The starting design is an 87-residue minibinder with four helices, set against a helix-turn-helix motif protein.

Target: MPSPLGDKIRALRKQKKLSLEQLAELTDSSKSYIWELENKDDPKPSAEKIGKIATVLEVTTEFLLTESATTPDEEVLDEAFFRKYKNMSEPDKKKIRKILDAWEDE

Starting design: SESLPELVRAVLRELRDPGMSPRAKLRALIRFFMVIIDRLEAGEISEEELEEAARQLRRERRERRRENGKNPRPERRVLRVVELARN

A model of the two together, with the target as the first chain:
């Protein structure tokens, strides 16, 4: 049974449209190493590997290692959206708000 | 390559689909906003497109009110994420 860490890595990899082989290559890992990390129930990756994976997937190591009440897929989407929105210019944030305001009645 | 008003029509169709679960609708809504963010950062959304999309959304809500007499209730999770991300 996959671990929460493995489920997050898989969800993030799929969001970035990376194959197992591509993630392995970008992190100096074998395809089987990444497969086991995503699919075994007690993976024990080194801090070096977690750091490389976090860098490639554009998240912090803290995000990867922290569990939450939501599912990993939902948590990954929320984080990705939060990071994109937070880093927008203020004029672009106002443009997003225009669409949200037209949508929301109350 | 689709315009913002076309993207709005597509996401509204998904949100109205009774065959989609609430979780699937939420994921579709989040992905829609992520596409908008990417296009804004690339300079690919004109002011005219933005205004047309807003008009389309207001028209859709007005039409829904005539049909149902109820206020629409957009997915609250996206609004909470935006609120938490505000400075």
């Amino acid at each position: 049974m996959p671990s929460p860490l493995g489920d997050k890595i898989r969800a993030l990899r799929k969001q970035k449209k990376l194959s197992l082989e591509q993630l392995a290559e970008l992190t100096d890992s074998s395809k089987s190493y990444i497969w086991e990390l995503e699919n075994k129930d007690d993976p024990k990756p080194s801090a070096e590997k977690i750091g490389k994976i976090a860098t490639v997937l554009e998240v912090t190591t803290e995000f990867l290692l922290t569990e939450s009440a939501t599912t990993p897929d939902e948590e990954v989407l929320d984080e990705a959206f939060f990071r994109k929105y937070k880093n927008m210019s203020e004029p672009d944030k106002k443009k997003i708000r225009k669409i949200l305001d037209a949508w929301e009645d109350e | 390559s689709e315009s913002l008003p076309e993207l709005v029509r597509a996401v509204l169709r998904e949100l109205r689909d009774p065959g989609m679960s609430p979780r699937a609708k939420l994921r579709a809504l989040i992905r829609f906003f992520m596409v908008i963010i990417d296009r804004l950062e690339a300079g690919e959304i004109s002011e005219e497109e933005l205004e047309e999309a807003a008009r389309q959304l207001r028209r859709e809500r007005r039409e829904r009110r005539r049909e149902n007499g109820k206020n629409p209730r957009p997915e609250r999770r996206v609004l909470r994420v935006v609120e938490l991300a505000r400075n």

Binder helices 2, 3 and 4 cradle the target's C-terminal helices. Binder F33 and I37 sit in a hydrophobic patch that includes target F81, Y85, M88 and I96, helix 1 reaches target W103, and salt bridges line the rim. Below, residues belong to the binder unless marked as the target's.

All structures and effects on binding here are computed, not measured, and each verdict reflects how a prediction rates the interface.

## Round 1: E41I, E83D, N87L

Q: What do E41I in helix 2, E83D in helix 4 and N87L at the tail do?

A: The variant ranks about level with the start, which stays the current lead. I41 rests against target M88, which E41 only grazed. D83 gives up a faint touch on target R97, and position 87 makes no lasting contact either way.

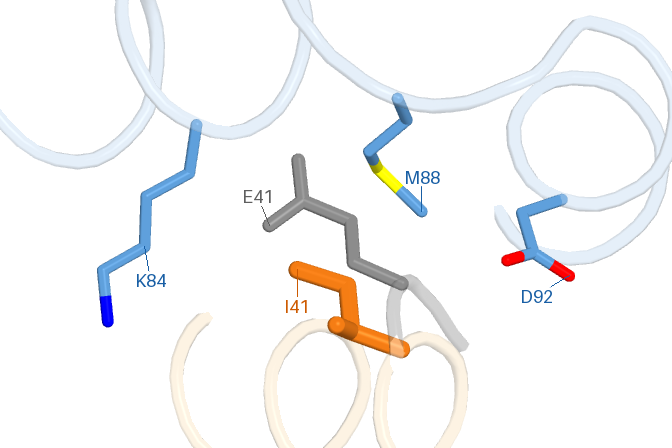
E41I beside target K84, M88 and D92, with the old side chain gray, the new one orange and target residues blue. The close-ups each come from a single predicted structure, whose polar contacts are dashed; the description keeps to bonds found in a majority of the models.

## Round 2: L57E, R61M, A85S

Q: How do L57E and R61M in helix 3 fare with A85S in helix 4?

A: They rank far worse, and no reliable pose emerges. L57 lay against target A102 and W103, R61 hydrogen-bonded to the nearby target backbone, and A85 met target F82 and Y85. Polar groups at nonpolar contacts and the loss of a hydrogen-bond donor are all plausible causes.

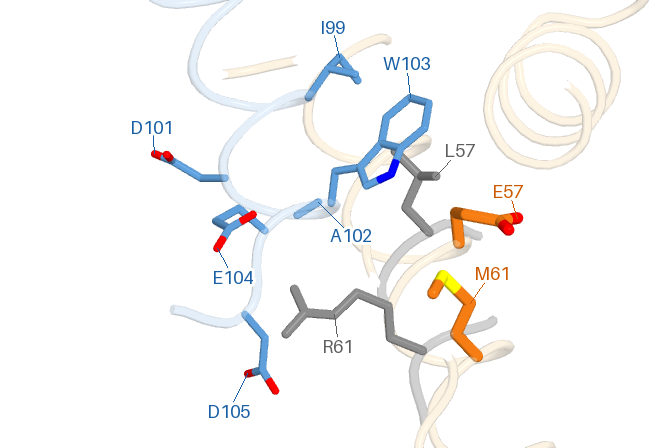
R61M and L57E laid onto the earlier pose, near target A102, W103, E104 and D105.

## Round 3: L57V

Q: What happens with L57V alone?

A: The ranking hardly moves, so the start remains the current lead. Valine keeps leucine's contacts with target A102 and W103, suggesting that a smaller hydrophobic side chain suffices here.

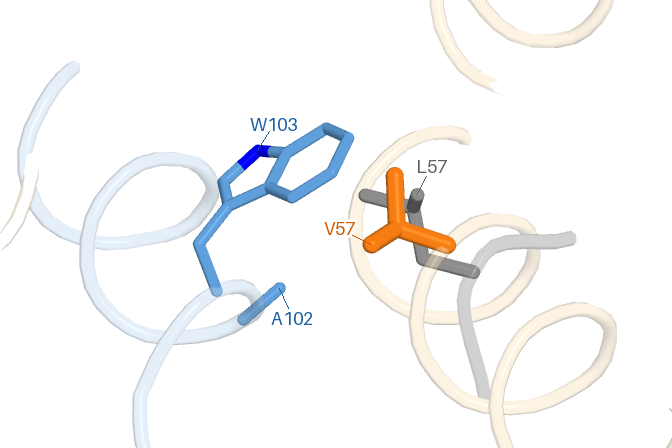
L57V beside target A102 and W103, with the old binder laid onto the new pose.

## Round 4: L40I

Q: Does L40I in helix 2 matter?

A: This design ranks better and becomes the current lead. Isoleucine retains leucine's contacts with target M88, K95 and I96 and adds target D92. The two side chains are the same size, so isoleucine's branching nearer the backbone probably fits this site more closely.

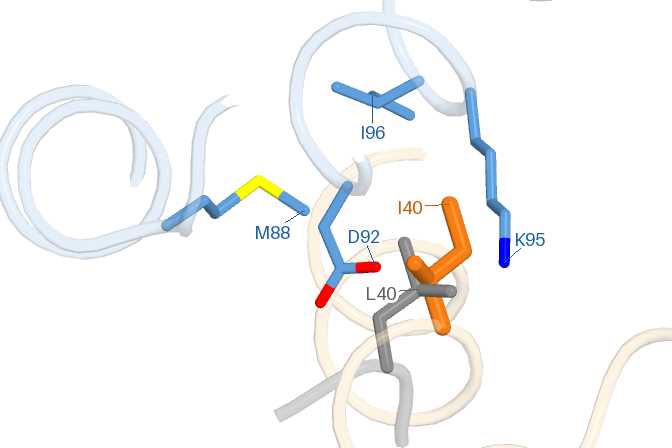
L40I among target M88, D92, K95 and I96.

## Round 5: I30T, R62F, V82E

Q: What comes of I30T in helix 2, R62F in helix 3 and V82E in helix 4?

A: The trio ranks worse and is dropped. T30 still meets target L77, and position 62 stays off the interface. E82 loses valine's contact with target L100, while R27 and R77 lose salt bridges to target E74. A charge at a hydrophobic site is a likely cost, though it is not tested alone.

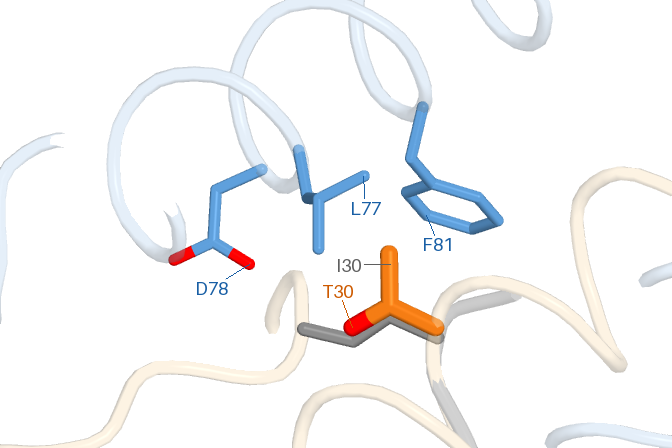
I30T near target L77, D78 and F81, with the old binder laid onto the new pose.

## Round 6: E75A

Q: How does E75A in helix 4 compare?

A: It ranks about the same and is not kept. Alanine preserves the contact with target W103 and adds contact with target E104, including a backbone hydrogen bond, but L79 loses touch with that residue. The glutamate's charge appears dispensable.

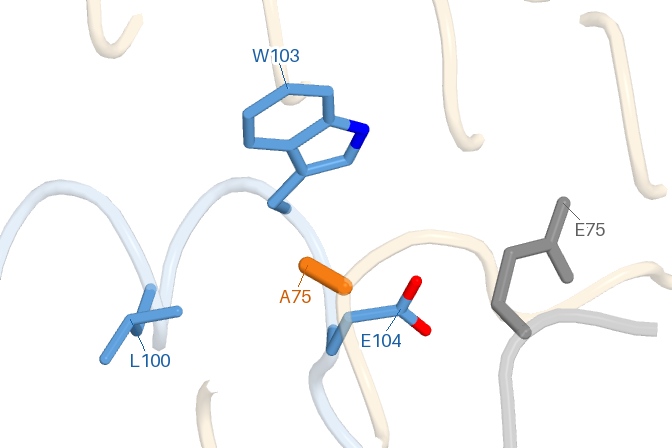
E75A near target L100, W103 and E104, with the old binder laid onto the new pose.

## Round 7: L15M, L57V, V81I

Q: What if L15M in helix 1 joins L57V in helix 3 and V81I in helix 4?

A: Together they rank better, and all three enter the current lead alongside I40. Each keeps its target partners: W103 for M15, A102 and W103 for V57, and F81 for I81. Nearby, V11 and R61 gain contacts with target W103, and F32 with target I99. Subtle hydrophobic repacking may explain the gain, but no single mutation can be credited.

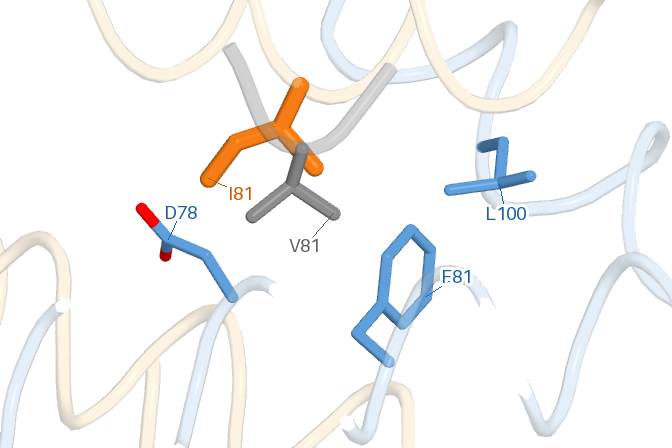
V81I near target D78, F81 and L100.

## Round 8: I37V

Q: What does I37V do in helix 2?

A: It ranks far worse and is discarded. Valine still touches target K84, M88 and I96 but no longer reaches the rings of target F81 and Y85. In this design, the missing methyl group may leave a costly gap.

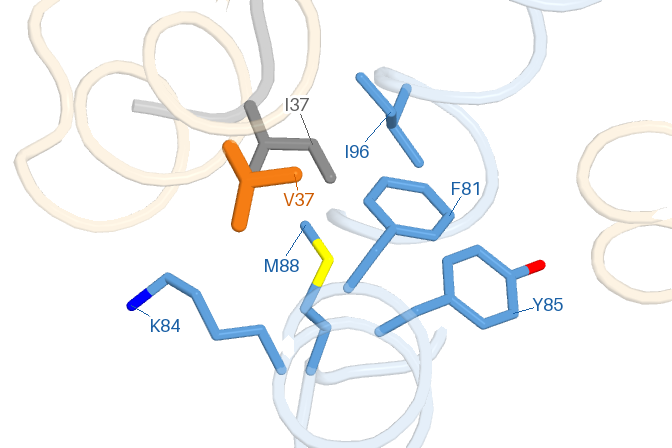
I37V among target F81, K84, Y85, M88 and I96.

## Round 9: R86D

Q: What follows from the charge reversal R86D in helix 4?

A: The rank is essentially unchanged, and the current lead stands. Arginine formed salt bridges with target D101 and E104. Aspartate instead pairs with target R97 and hydrogen-bonds to target Y85. Either charge finds partners, so the trade looks even.

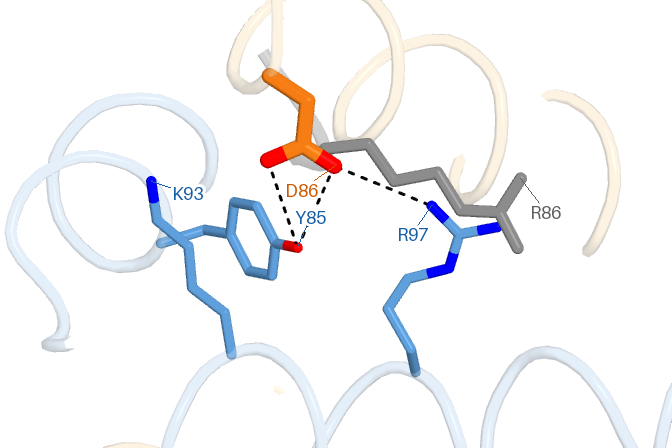
R86D near target Y85, K93 and R97, with the old binder laid onto the new pose.

## Round 10: R23K, F33Y, L84N

Q: How do R23K and F33Y in helix 2 work with L84N in helix 4?

A: They rank on a par with the current lead and are set aside. K23 preserves the salt bridge to target E74. Y33 stays in the hydrophobic patch, gaining target I96 but losing target W103, while N84 only skims target F82, where leucine rested. The added hydroxyl at 33 seems tolerable in this combination.

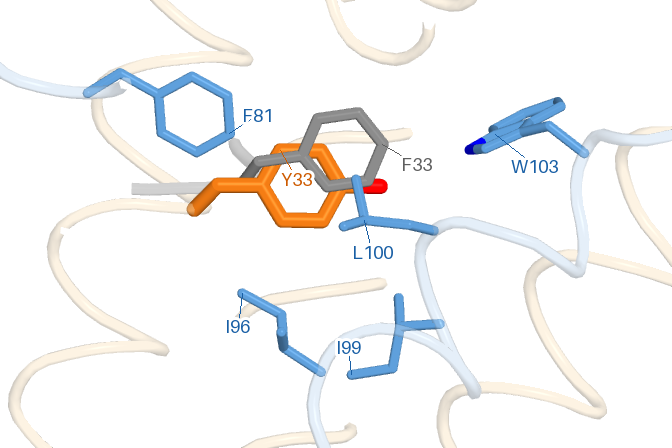
F33Y among target F81, I96, I99, L100 and W103.

## Round 11: I36A, L79R, R86D

Q: What about I36A in helix 2 with L79R and R86D in helix 4?

A: The combination ranks better, and the current lead takes all three. A36 largely withdraws from target I96, which F33 now contacts. L79 lay against target E104; R79 also reaches target L100 and forms salt bridges with target D101 and E104. D86 again engages target Y85 and R97.

R86D alone made no clear difference. One reading is that R79 takes over the acidic partners that R86 leaves, so both charged sites are served, though I36A may also contribute.

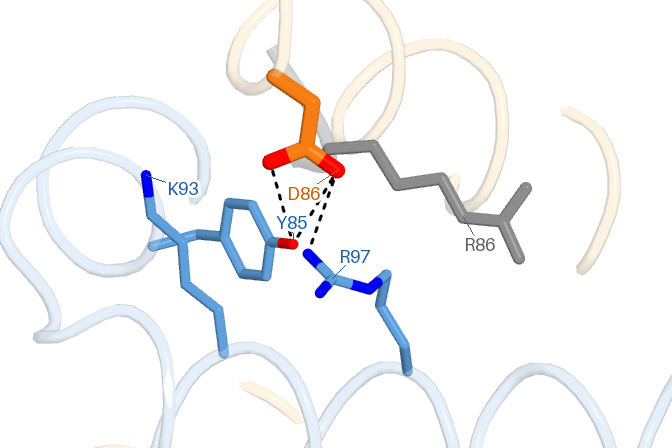
R86D near target Y85, K93 and R97, with the old binder laid onto the new pose.

## Round 12: I37V

Q: How does I37V fare on the current lead?

A: This time it ranks about the same, and I37 stays. Valine loses target F81 and Y85 just as in round 8, so these contacts do not explain the different outcomes. The cost of shortening this side chain seems to depend on the rest of the binder.

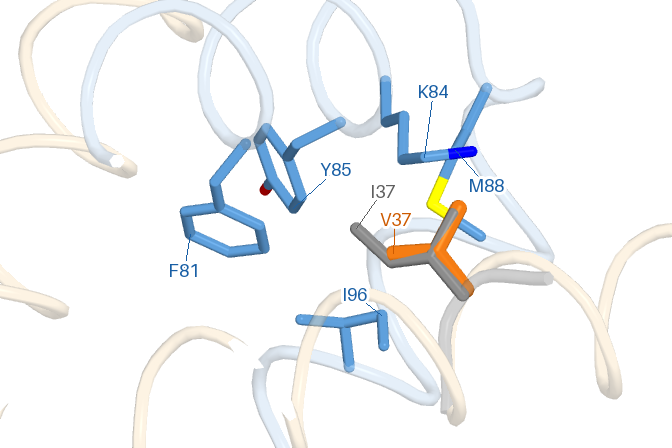
I37V among target F81, K84, Y85, M88 and I96.

## Round 13: I40V, E51K, V57M

Q: Where do I40V in helix 2 and E51K and V57M in helix 3 leave the design?

A: It ranks far worse, with no dependable placement on the target. I40V shortens the side chain against target M88 and I96, E51K puts a like charge where a salt bridge to target K98 was, and V57M lengthens the one beside target A102 and W103. Any of these could be responsible.

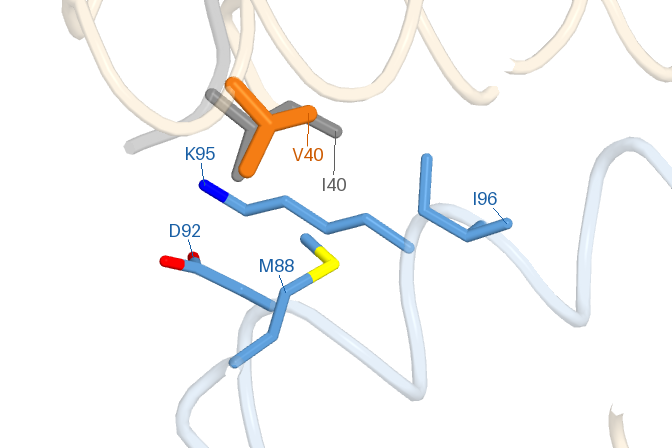
I40V near target M88, D92, K95 and I96.

## Round 14: F33Y, L50F, A54M

Q: What results from F33Y in helix 2 with L50F and A54M in helix 3?

A: The variant ranks far worse, and its pose is too uncertain to read. All three side chains grow: F33 sat in the central patch, L50 against target K95, K98 and I99, and A54 just beside target A102. Crowding is plausible. Y33 was tolerated in round 10, which casts more suspicion on helix 3.

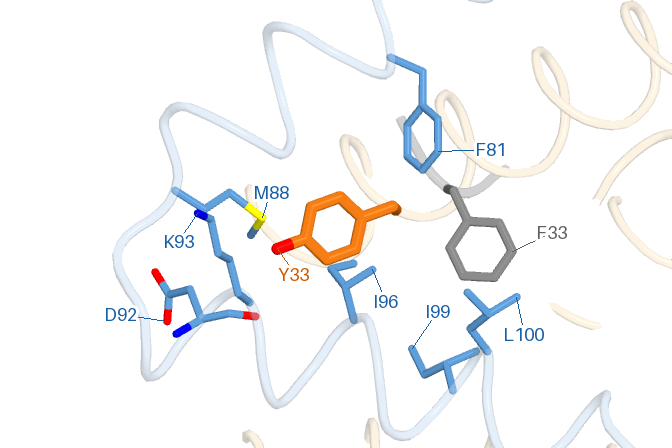
F33Y laid onto the earlier pose, near target F81, I96, I99 and L100.

## Round 15: E41T

Q: Does E41T in helix 2 change anything?

A: The two designs rank about equally, so E41 remains. Glutamate lay against target M88, whereas threonine only brushes target M88 and D92. As round 1 also suggests, this edge position seems to accept varied chemistry.

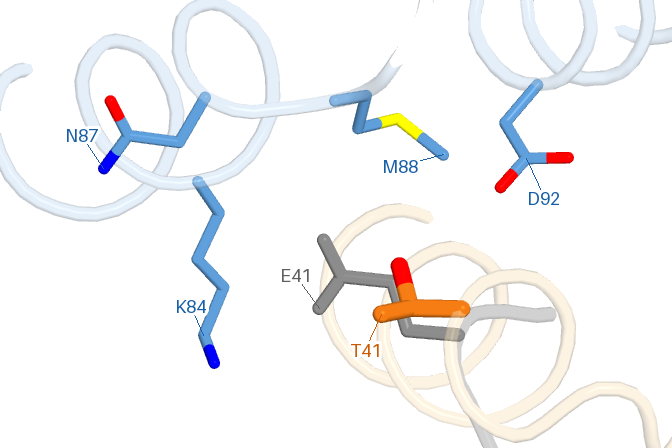
E41T near target K84, N87, M88 and D92.

## Round 16: V11I, F32I, L50F

Q: How do V11I in helix 1, F32I in helix 2 and L50F in helix 3 compare?

A: This set ranks far worse and is not adopted. Position 11 loses target W103, position 32 keeps it but loses target I99, and position 50 keeps target K98 and I99 but loses target K95. R61 also stops resting against target W103. Both variants carrying L50F fare poorly, hinting that a ring fits badly there, but it is never tested alone.

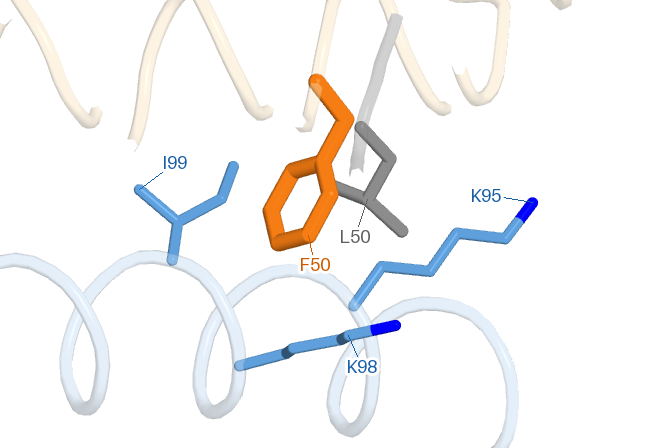
L50F beside target K95, K98 and I99.

## The final design

The best design comes from round 11 and carries L15M, I36A, L40I, L57V, L79R, V81I and R86D. It ranks far better than the start, with a confidently predicted interface.

Final design: SESLPELVRAVLREMRDPGMSPRAKLRALIRFFMVAIDRIEAGEISEEELEEAARQVRRERRERRRENGKNPRPERRVRRIVELADN

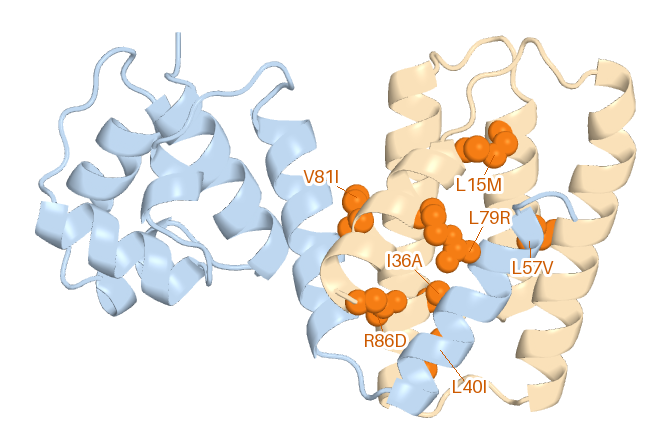
The final complex, with the target pale blue, the binder pale orange and the side chains that differ from the start as orange spheres.

## What this target wants

The predictions favor a closely fitted hydrophobic center: an aromatic ring at binder position 33, isoleucine at 37 to reach target F81 and Y85, and isoleucine at 40 against target M88 and I96. They favor nonpolar cover for target I99, L100 and W103 from V11, F32, L50, V82 and a leucine or valine at 57.

At the rim, the favored design pairs opposite charges: R79 with target D101 and E104, D86 with target R97, and E51 with target K98. R61 hydrogen-bonds to the target backbone, while positions 41 and 75 look permissive.

The predictions argue against shortening I37, although the cost varies. More tentatively, because these mutations come only in groups, they disfavor acids at 57 or 82, a positive charge at 51, valine at 40 and extra bulk at 50 or 54.